# Antibody Fv mutants against a GIY-YIG nuclease family protein

This site asked a binder to cover hydrophobic side chains while also accommodating the charges and backbone groups scattered among them. It spanned strands, helices and loops of the target, a GIY-YIG nuclease family protein from Enterobacteriaceae. All structures and binding effects here were inferred by computation, not observed in experiments.

Target sequence: IMNIKMEQFIYITKIRHIATGNTFIKLGYTNDMVRRCNELINHNTQFEFEDWQLYKQYNKNTGYRAIETKIHKQNRDYCANLTKEVMPDGNTECYPAHYENWFIAELSRYNFDRIF

Starting Fv: VH: QVQLVQSGAEVKKPGSSVKVSCKASGGSFDNSIFSWVRQAPGQGLEYLGWIFHILGFKKYNEKFKGRVTITADKSTSTAYMELSSLRSEDTAVYYCARQDISINESSGLAYWGQGTMVTVSS VL: DVVMTQSPLSLPVTLGQPASISCRSSQSVRKKPTLNYLYWFQQRPGQSPRRLIYKASNRTSGVPDRFSGSGSGTDFTLKISRVEAEDVGVYYCMQTMHPPYTFGQGTKLEIK

The predicted pose of the binder on its target:
Amino acid sequence: IMNIKMEQFIYITKIRHIATGNTFIKLGYTNDMVRRCNELINHNTQFEFEDWQLYKQYNKNTGYRAIETKIHKQNRDYCANLTKEVMPDGNTECYPAHYENWFIAELSRYNFDRIF
Amino acid sequence: QVQLVQSGAEVKKPGSSVKVSCKASGGSFDNSIFSWVRQAPGQGLEYLGWIFHILGFKKYNEKFKGRVTITADKSTSTAYMELSSLRSEDTAVYYCARQDISINESSGLAYWGQGTMVTVSS
Amino acid sequence: DVVMTQSPLSLPVTLGQPASISCRSSQSVRKKPTLNYLYWFQQRPGQSPRRLIYKASNRTSGVPDRFSGSGSGTDFTLKISRVEAEDVGVYYCMQTMHPPYTFGQGTKLEIK
Repeated sequence: IMNIKMEQFIYITKIRHIATGNTFIKLGYTNDMVRRCNELINHNTQFEFEDWQLYKQYNKNTGYRAIETKIHKQNRDYCANLTKEVMPDGNTECYPAHYENWFIAELSRYNFDRIF
Repeated sequence: QVQLVQSGAEVKKPGSSVKVSCKASGGSFDNSIFSWVRQAPGQGLEYLGWIFHILGFKKYNEKFKGRVTITADKSTSTAYMELSSLRSEDTAVYYCARQDISINESSGLAYWGQGTMVTVSS
Repeated sequence: DVVMTQSPLSLPVTLGQPASISCRSSQSVRKKPTLNYLYWFQQRPGQSPRRLIYKASNRTSGVPDRFSGSGSGTDFTLKISRVEAEDVGVYYCMQTMHPPYTFGQGTKLEIK
């Protein structure tokens, strides 16, 4: 039986900078989704977080962090380059929102499927 | 073993609100997504939205913008849907449905409640 | 919103004969070549919907093997190899690839 608090996930969330209205997606990794959602929301007060998507591999719950790192390295040129002053937690893992389908395809290439 | 039991039928006046409950038994509440679907008399099915309680994720059909609120209470194993500013066209049977994200076969609204008739009349 | 179009809307069938229901989506509901977020439901008179098929072609446990689903992308079919009296009801397809989830308008199956 899966325990959400103990499972690894790769996630995509749509974020909106409140003051400007600019939108991005954040792709990340966690082994505790409840804690990570709370951290992101509480630390990044200039953004609204919405439209969360969770991704897992079939019958595999290891190595997700390494895959997440590879995806970011391979796509560094597309990074939104948000500063830590604007987004203190996760600033280097954000992309302009129009790349969302690209990153969904990247996850599919590594056999990650949307849970819901 | 999974069971969803909904609250009883309601008759409401236009402009009021209704809150329908859906008590879940069996399975894992924390792994569950609860969805709400309605069906007007003689009509098809219309999706309202969902909640994934443990993460606080919610999504609503934009058609109902601002009128629908979906919540859950783990201590009573109950999901809720509230529809405000009721109109006569909101007369429908309201269903809750459930999926368990840890079970592939539960994908796509695997378990349904018995339905709650809400009648809106002046 | 993704529009799901079912055909036919009314389907009178002789007992023991096959039946076929088509569902077409306005956008692809395929995630991968072998994974489509397409579902079929049966609603018997006076009852809640019951899921028959998940992810285009997988039968729900307890659903008779006379029910089968097929298709990919935008075109899907539910088949009943030999219709029985208990199959009377309305059948719906649903997609979950694109929010909001949307249903077809329903196909009423009747015994003629």

Numbering is sequential along each chain, not by an antibody scheme. Binder residues are marked VH or VL, and unmarked residues belong to the target.

In the starting model, CDR-H2 lay across Ile4, Met33, Val34, Trp52 and Phe116, CDR-H3 reached Met2 and Ile115, and VL met Asp113 and Arg114. Each mutant was made from and compared with the baseline, meaning the best design up to that point.

Mutant 1. VH S102L replaced a CDR-H3 serine that touched only Met2. Predicted binding was improved, and this became the baseline. The leucine kept Met2 and also reached Glu7, Phe9 and Lys56, while VH Ile101 gained contact with Phe9 and a backbone hydrogen bond to Tyr58. Covering more nonpolar surface probably outweighed the losses, which included a salt bridge from VL Lys32 to Asp113.

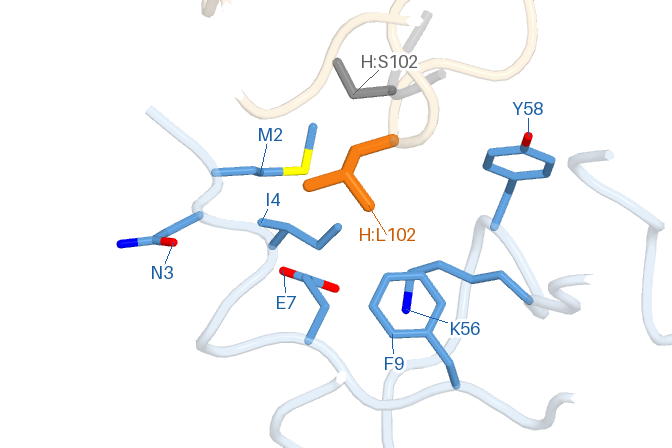
VH S102L near Met2, Glu7, Phe9 and Lys56, with the old side chain gray, the new one orange and target residues blue. In every panel, a dashed line is a polar contact in that particular model; the text counts only contacts that most of the models share.

Mutant 2. VL K55I changed a CDR-L2 lysine that formed a salt bridge with Asp113. The modelled interaction got weaker, so the baseline stayed. Isoleucine found no lasting partner, and CDR-H3 lost contacts with Phe9, Lys56 and Tyr58. VL Lys32 paired with Asp113 again, but apparently could not make up the difference.

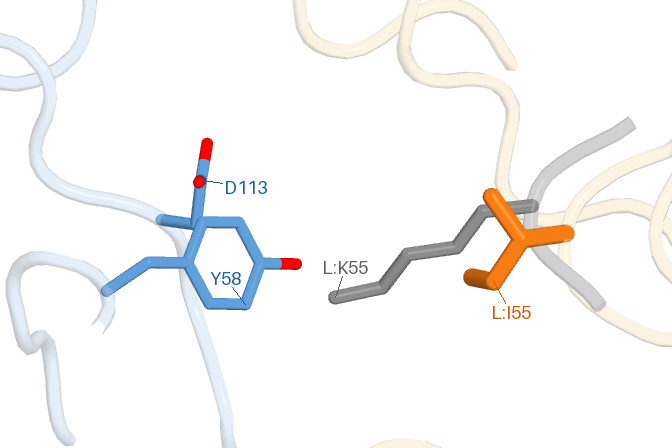
VL K55I, shown with Tyr58 and Asp113.

Mutant 3. VL K32S shortened a CDR-L1 lysine that hydrogen-bonded to Asn111 in the baseline. The result was a large predicted gain, and the mutation was carried forward. Serine had no persistent contact, although neighbouring VL Lys31 went from touching Ser108 to hydrogen-bonding with it. Removing a long, charged side chain may have let the loop settle, but the contacts do not explain so large an effect.

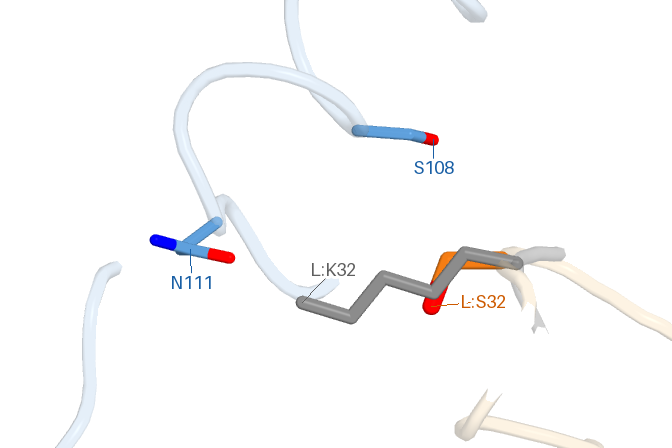
VL K32S, shown with Ser108 and Asn111.

Mutant 4. VL Y37D replaced a CDR-L1 tyrosine that lay against Asp113 and Arg114, hydrogen-bonding to the former and to the backbone of the latter. This was a poorer predicted binder and was dropped. Aspartate did not engage the target, and VL Thr96 and VL Met97 lost their backbone hydrogen bonds to Arg114. It was probably too short, and its charge may have been unwelcome near Asp113.

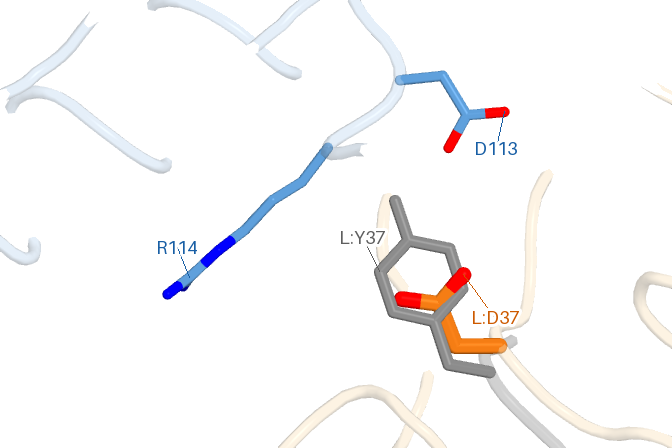
VL Y37D, with Asp113 and Arg114.

Mutant 5. VH F52V + VL L35K changed a CDR-H2 phenylalanine touching Ile4 and Phe116, and a CDR-L1 leucine resting against Asp113. Predicted binding was essentially unchanged, and neither mutation was kept. Valine held only Phe116, while lysine added a salt bridge to Asp113 and VL Tyr37 lost its hydrogen bond to that residue. Gains and losses may have cancelled, though neither mutation was tested alone.

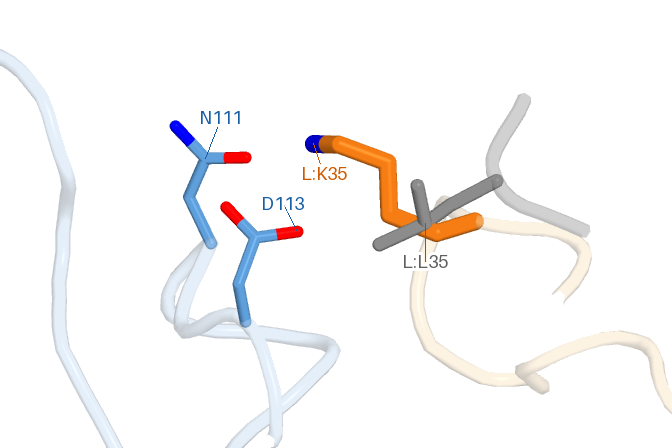
VL L35K, with Asn111 and Asp113.

Mutant 6. VH W50Y+F57W altered two CDR-H2 aromatics that both touched Phe116, with VH Phe57 also meeting Trp52. A large predicted loss followed, and the baseline stood. Tyrosine retained Phe116, and the new tryptophan spread over Met33, Cys37, Trp52, Leu54 and Phe116. Elsewhere, however, hydrogen bonds to Tyr58, Ser108 and Asp113 disappeared. The pair may have shifted the whole Fv, buying local contact at the expense of the overall fit.

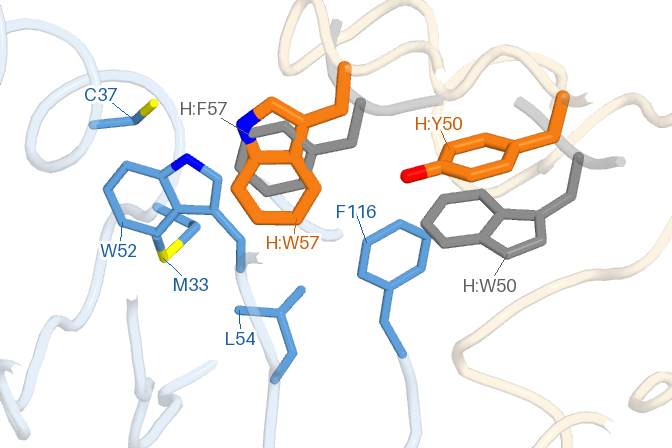
VH W50Y+F57W, with Met33, Cys37, Trp52, Leu54 and Phe116.

Mutant 7. VH L55S+I101F replaced a CDR-H2 leucine covering Met33 and Val34, and a CDR-H3 isoleucine nestled against Ile4, Phe9 and Ile115 with its backbone bonded to Tyr58. Predicted binding was greatly reduced, and the pair was discarded. The Fv could not be placed reliably on the target, so its new contacts are unknown. Lost hydrophobic cover on the helix and crowding by the new ring are both plausible causes.

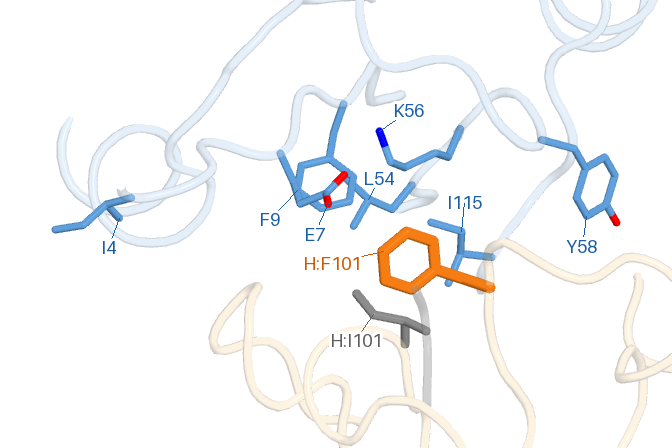
VH I101F, with target residues including Ile4, Phe9, Tyr58 and Ile115.

Mutant 8. VL S32N changed the CDR-L1 serine, which had no regular partner on the target. The modelled interaction weakened, so serine stayed. Asparagine only grazed Ser108, and the salt bridge between VH Lys59 and Asp51 was lost. The link between these changes is unclear, but the result fits a preference for a small side chain here.

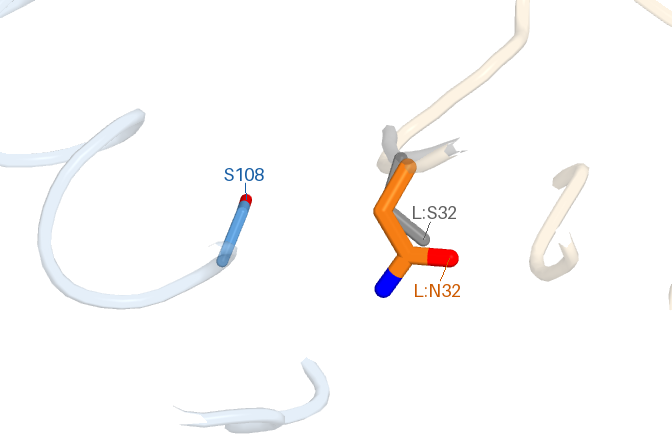
VL S32N, shown with Ser108.

Mutant 9. VH N104E + VL K31F replaced a CDR-H3 asparagine touching Tyr58 and a CDR-L1 lysine hydrogen-bonded to Ser108. This was a better predicted binder, and both mutations entered the baseline. Glutamate kept the Tyr58 contact, though it brought a like charge close to Asp113. Phenylalanine lay against Tyr55, Ile104, Ser108 and Arg114. Covering that partly hydrophobic patch is an appealing explanation, but the credit cannot be divided between the mutations.

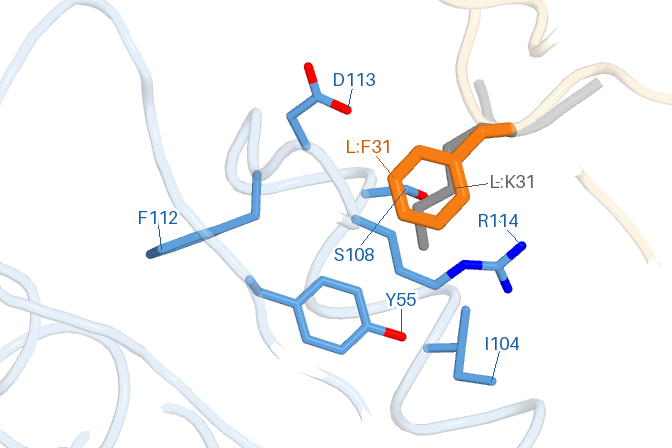
VL K31F, with Tyr55, Ile104, Ser108 and Arg114 among the residues drawn.

Mutant 10. VH F57M exchanged the CDR-H2 ring that now contacted Cys37, Trp52 and Phe116 for a flexible side chain. There was no clear predicted gain or loss, and phenylalanine was retained. Methionine gave up Cys37 but still met Trp52 and Phe116, suggesting that a nonaromatic hydrophobe could cover those rings adequately.

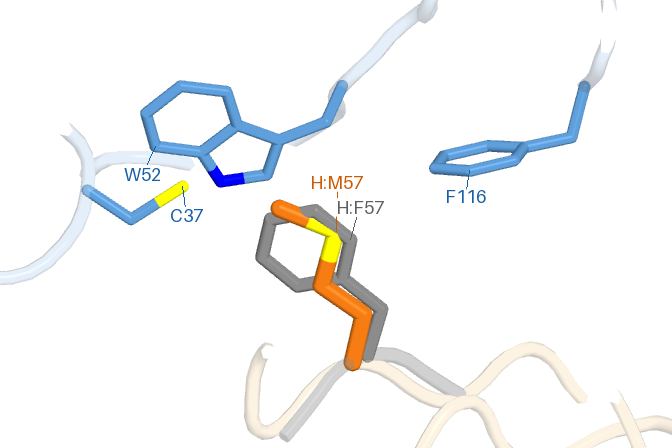
VH F57M, with Cys37, Trp52 and Phe116.

Mutant 11. VL S32T added a methyl group to the CDR-L1 serine, which in this baseline just brushed Ser108. Predicted binding stayed about the same, as did the baseline. Threonine made fuller contact with Ser108 to no evident benefit. Small hydroxyl-bearing residues seemed to suit this position better than lysine or asparagine.

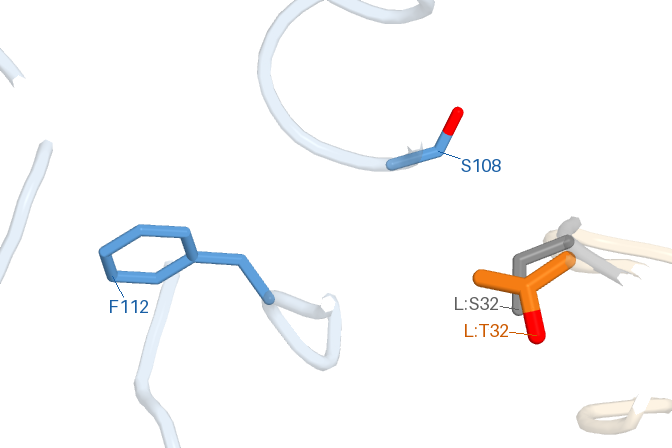
VL S32T, shown with Ser108 and Phe112.

Mutant 12. VL K55F put an aromatic ring in place of the CDR-L2 lysine paired with Asp113. Predicted binding was reduced, and lysine stayed. Like isoleucine earlier, phenylalanine formed no stable contact. Both results suggest that the position's value lay in offering a positive charge to the aspartate.

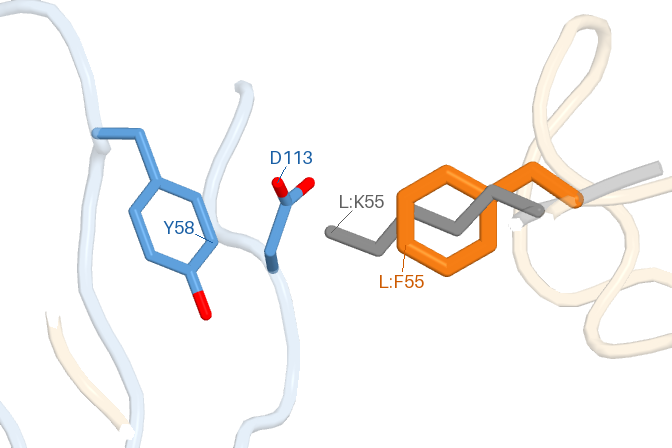
VL K55F, with Tyr58 and Asp113.

Mutant 13. VL T96D changed a CDR-L3 threonine whose backbone hydrogen-bonded to Arg114. The modelled interaction was about as strong as before, and the mutation was not adopted. Aspartate made only glancing contact with Arg114, with neither that hydrogen bond nor a salt bridge. The bond therefore looked dispensable, and an opposite charge nearby was not enough to create an ion pair.

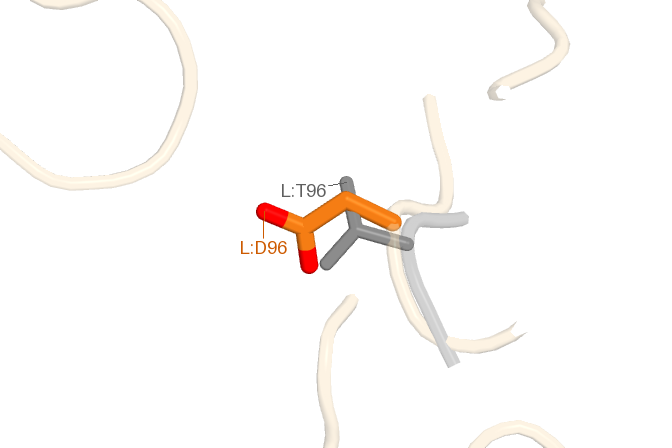
VL T96D, with no target residue near enough to be drawn.

Mutant 14. VH I101W + VL Y37T replaced the CDR-H3 isoleucine seated against Ile4, Phe9 and Ile115, and the CDR-L1 tyrosine bonded to Asp113 and the Arg114 backbone. This much poorer predicted binder was set aside. Tryptophan additionally reached Glu7 and Lys56 but lost the backbone hydrogen bond to Tyr58, while threonine fell out of contact. Crowding in CDR-H3 may have contributed, as may removal of the tyrosine, whose replacement was also costly in mutant 4.

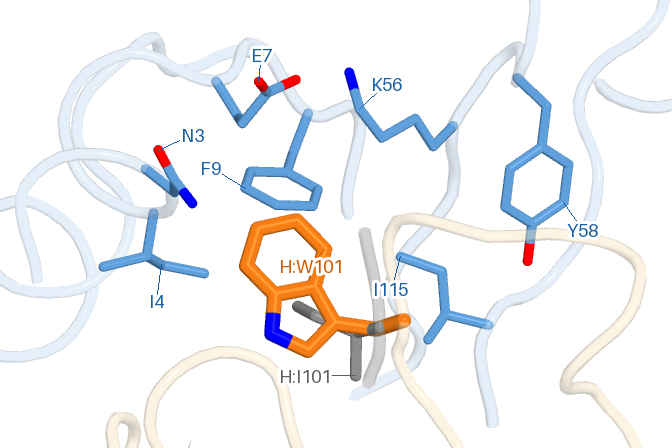
VH I101W, with Ile4, Glu7, Phe9, Lys56, Tyr58 and Ile115.

Mutant 15. VH F57L+L102K changed the CDR-H2 phenylalanine on Cys37, Trp52 and Phe116, and the CDR-H3 leucine spanning Met2, Asn3, Glu7, Phe9 and Lys56. The outcome was a predicted loss, leaving the baseline in place. VH Leu57 held Trp52 and Phe116, and VH Lys102 formed a salt bridge with Glu7 but touched nothing else. Since methionine at VH 57 was tolerated with the same contacts, the lysine is the likelier cause, though it was not tested alone.

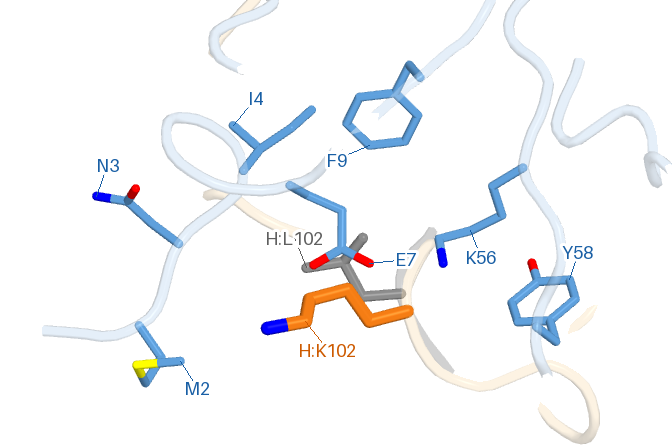
VH L102K, with Met2, Asn3, Glu7, Phe9 and Lys56.

Mutant 16. VH L102N + VL K55I replaced that same broadly contacting CDR-H3 leucine and the CDR-L2 lysine bridging to Asp113. The modelled interaction got far weaker, and neither mutation was kept. Asparagine touched Glu7 and hydrogen-bonded to Lys56 but left Met2 and Phe9, while isoleucine scarcely reached Asp113. The drop exceeded that for VL K55I alone, hinting that both mutations contributed, although the baselines differed.

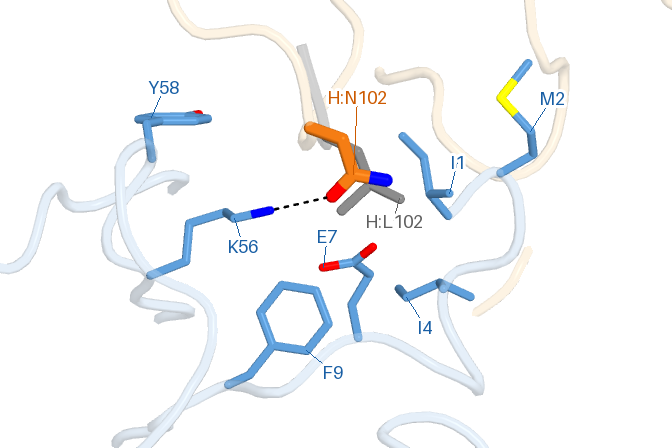
VH L102N, with Met2, Glu7, Phe9 and Lys56.

Mutant 17. VL F31H put a smaller, polar ring in place of the CDR-L1 phenylalanine lying on Tyr55, Ile104, Ser108 and Arg114. Predicted binding was effectively unchanged, so phenylalanine remained. Histidine touched Ser108, hydrogen-bonded to it through its own backbone, and also bonded to the backbone of Phe112. These polar interactions may have offset the lost hydrophobic contact.

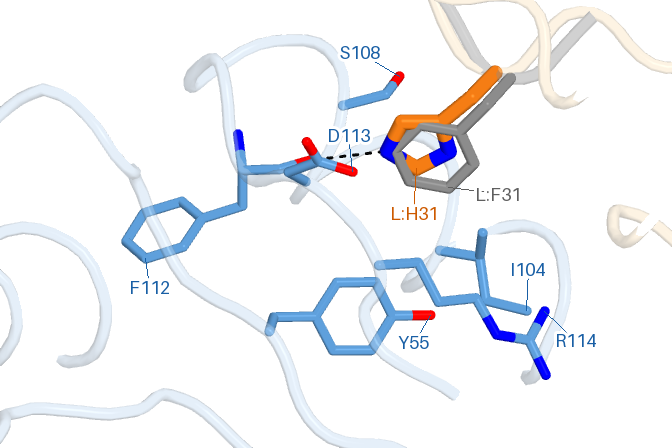
VL F31H, with Tyr55, Ile104, Ser108, Phe112 and Arg114.

The best design overall was mutant 9, carrying VH S102L+N104E and VL K31F+K32S. It was a far better predicted binder than the starting Fv.

Final Fv: VH: QVQLVQSGAEVKKPGSSVKVSCKASGGSFDNSIFSWVRQAPGQGLEYLGWIFHILGFKKYNEKFKGRVTITADKSTSTAYMELSSLRSEDTAVYYCARQDILIEESSGLAYWGQGTMVTVSS VL: DVVMTQSPLSLPVTLGQPASISCRSSQSVRFSPTLNYLYWFQQRPGQSPRRLIYKASNRTSGVPDRFSGSGSGTDFTLKISRVEAEDVGVYYCMQTMHPPYTFGQGTKLEIK

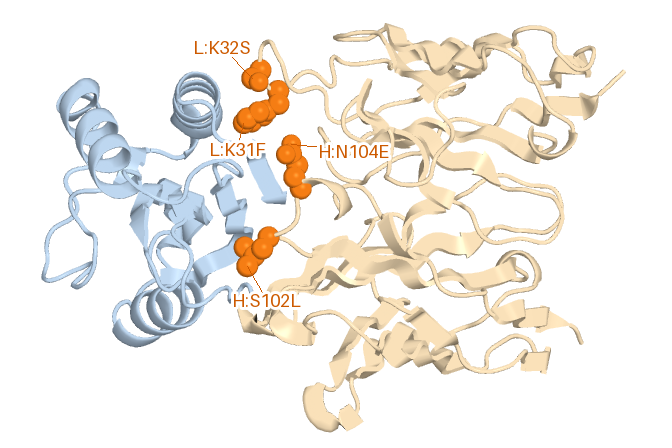
The whole final complex, with the target pale blue, the binder pale orange and side chains that differ from the start as orange spheres.

On the VH side, the predictions favored hydrophobic side chains of fitting size. In CDR-H3, that meant VH Ile101 against Ile4, Phe9 and Ile115, and VH Leu102 across Met2, Phe9 and their polar neighbours. In CDR-H2, VH Trp50, VH Phe52 and VH Phe57 surrounded Phe116, with methionine an acceptable substitute at VH 57. VH Ile54 and VH Leu55 covered the helix around Val34. Polar contacts came from VH Asn31 to the target's N-terminal backbone and from VH Lys59 to Asp51, though neither was varied.

On the VL side, the predictions favored specific partners for Asp113 and Arg114: a positive charge from VL Lys55, and reach and hydrogen bonding from VL Tyr37. They also favored serine or threonine at VL 32, and accepted phenylalanine or histidine at VL 31.

The single mutants argued against hydrophobic residues at VL 55, aspartate at VL 37, and lysine or asparagine at VL 32. Less certainly, because they were tested only in pairs, the predictions disfavored aromatics at VH 101, lysine or asparagine at VH 102, serine at VH 55, threonine at VL 37, and VH W50Y+F57W. A bigger side chain or an added salt bridge did not reliably bring a predicted gain when contacts elsewhere were lost.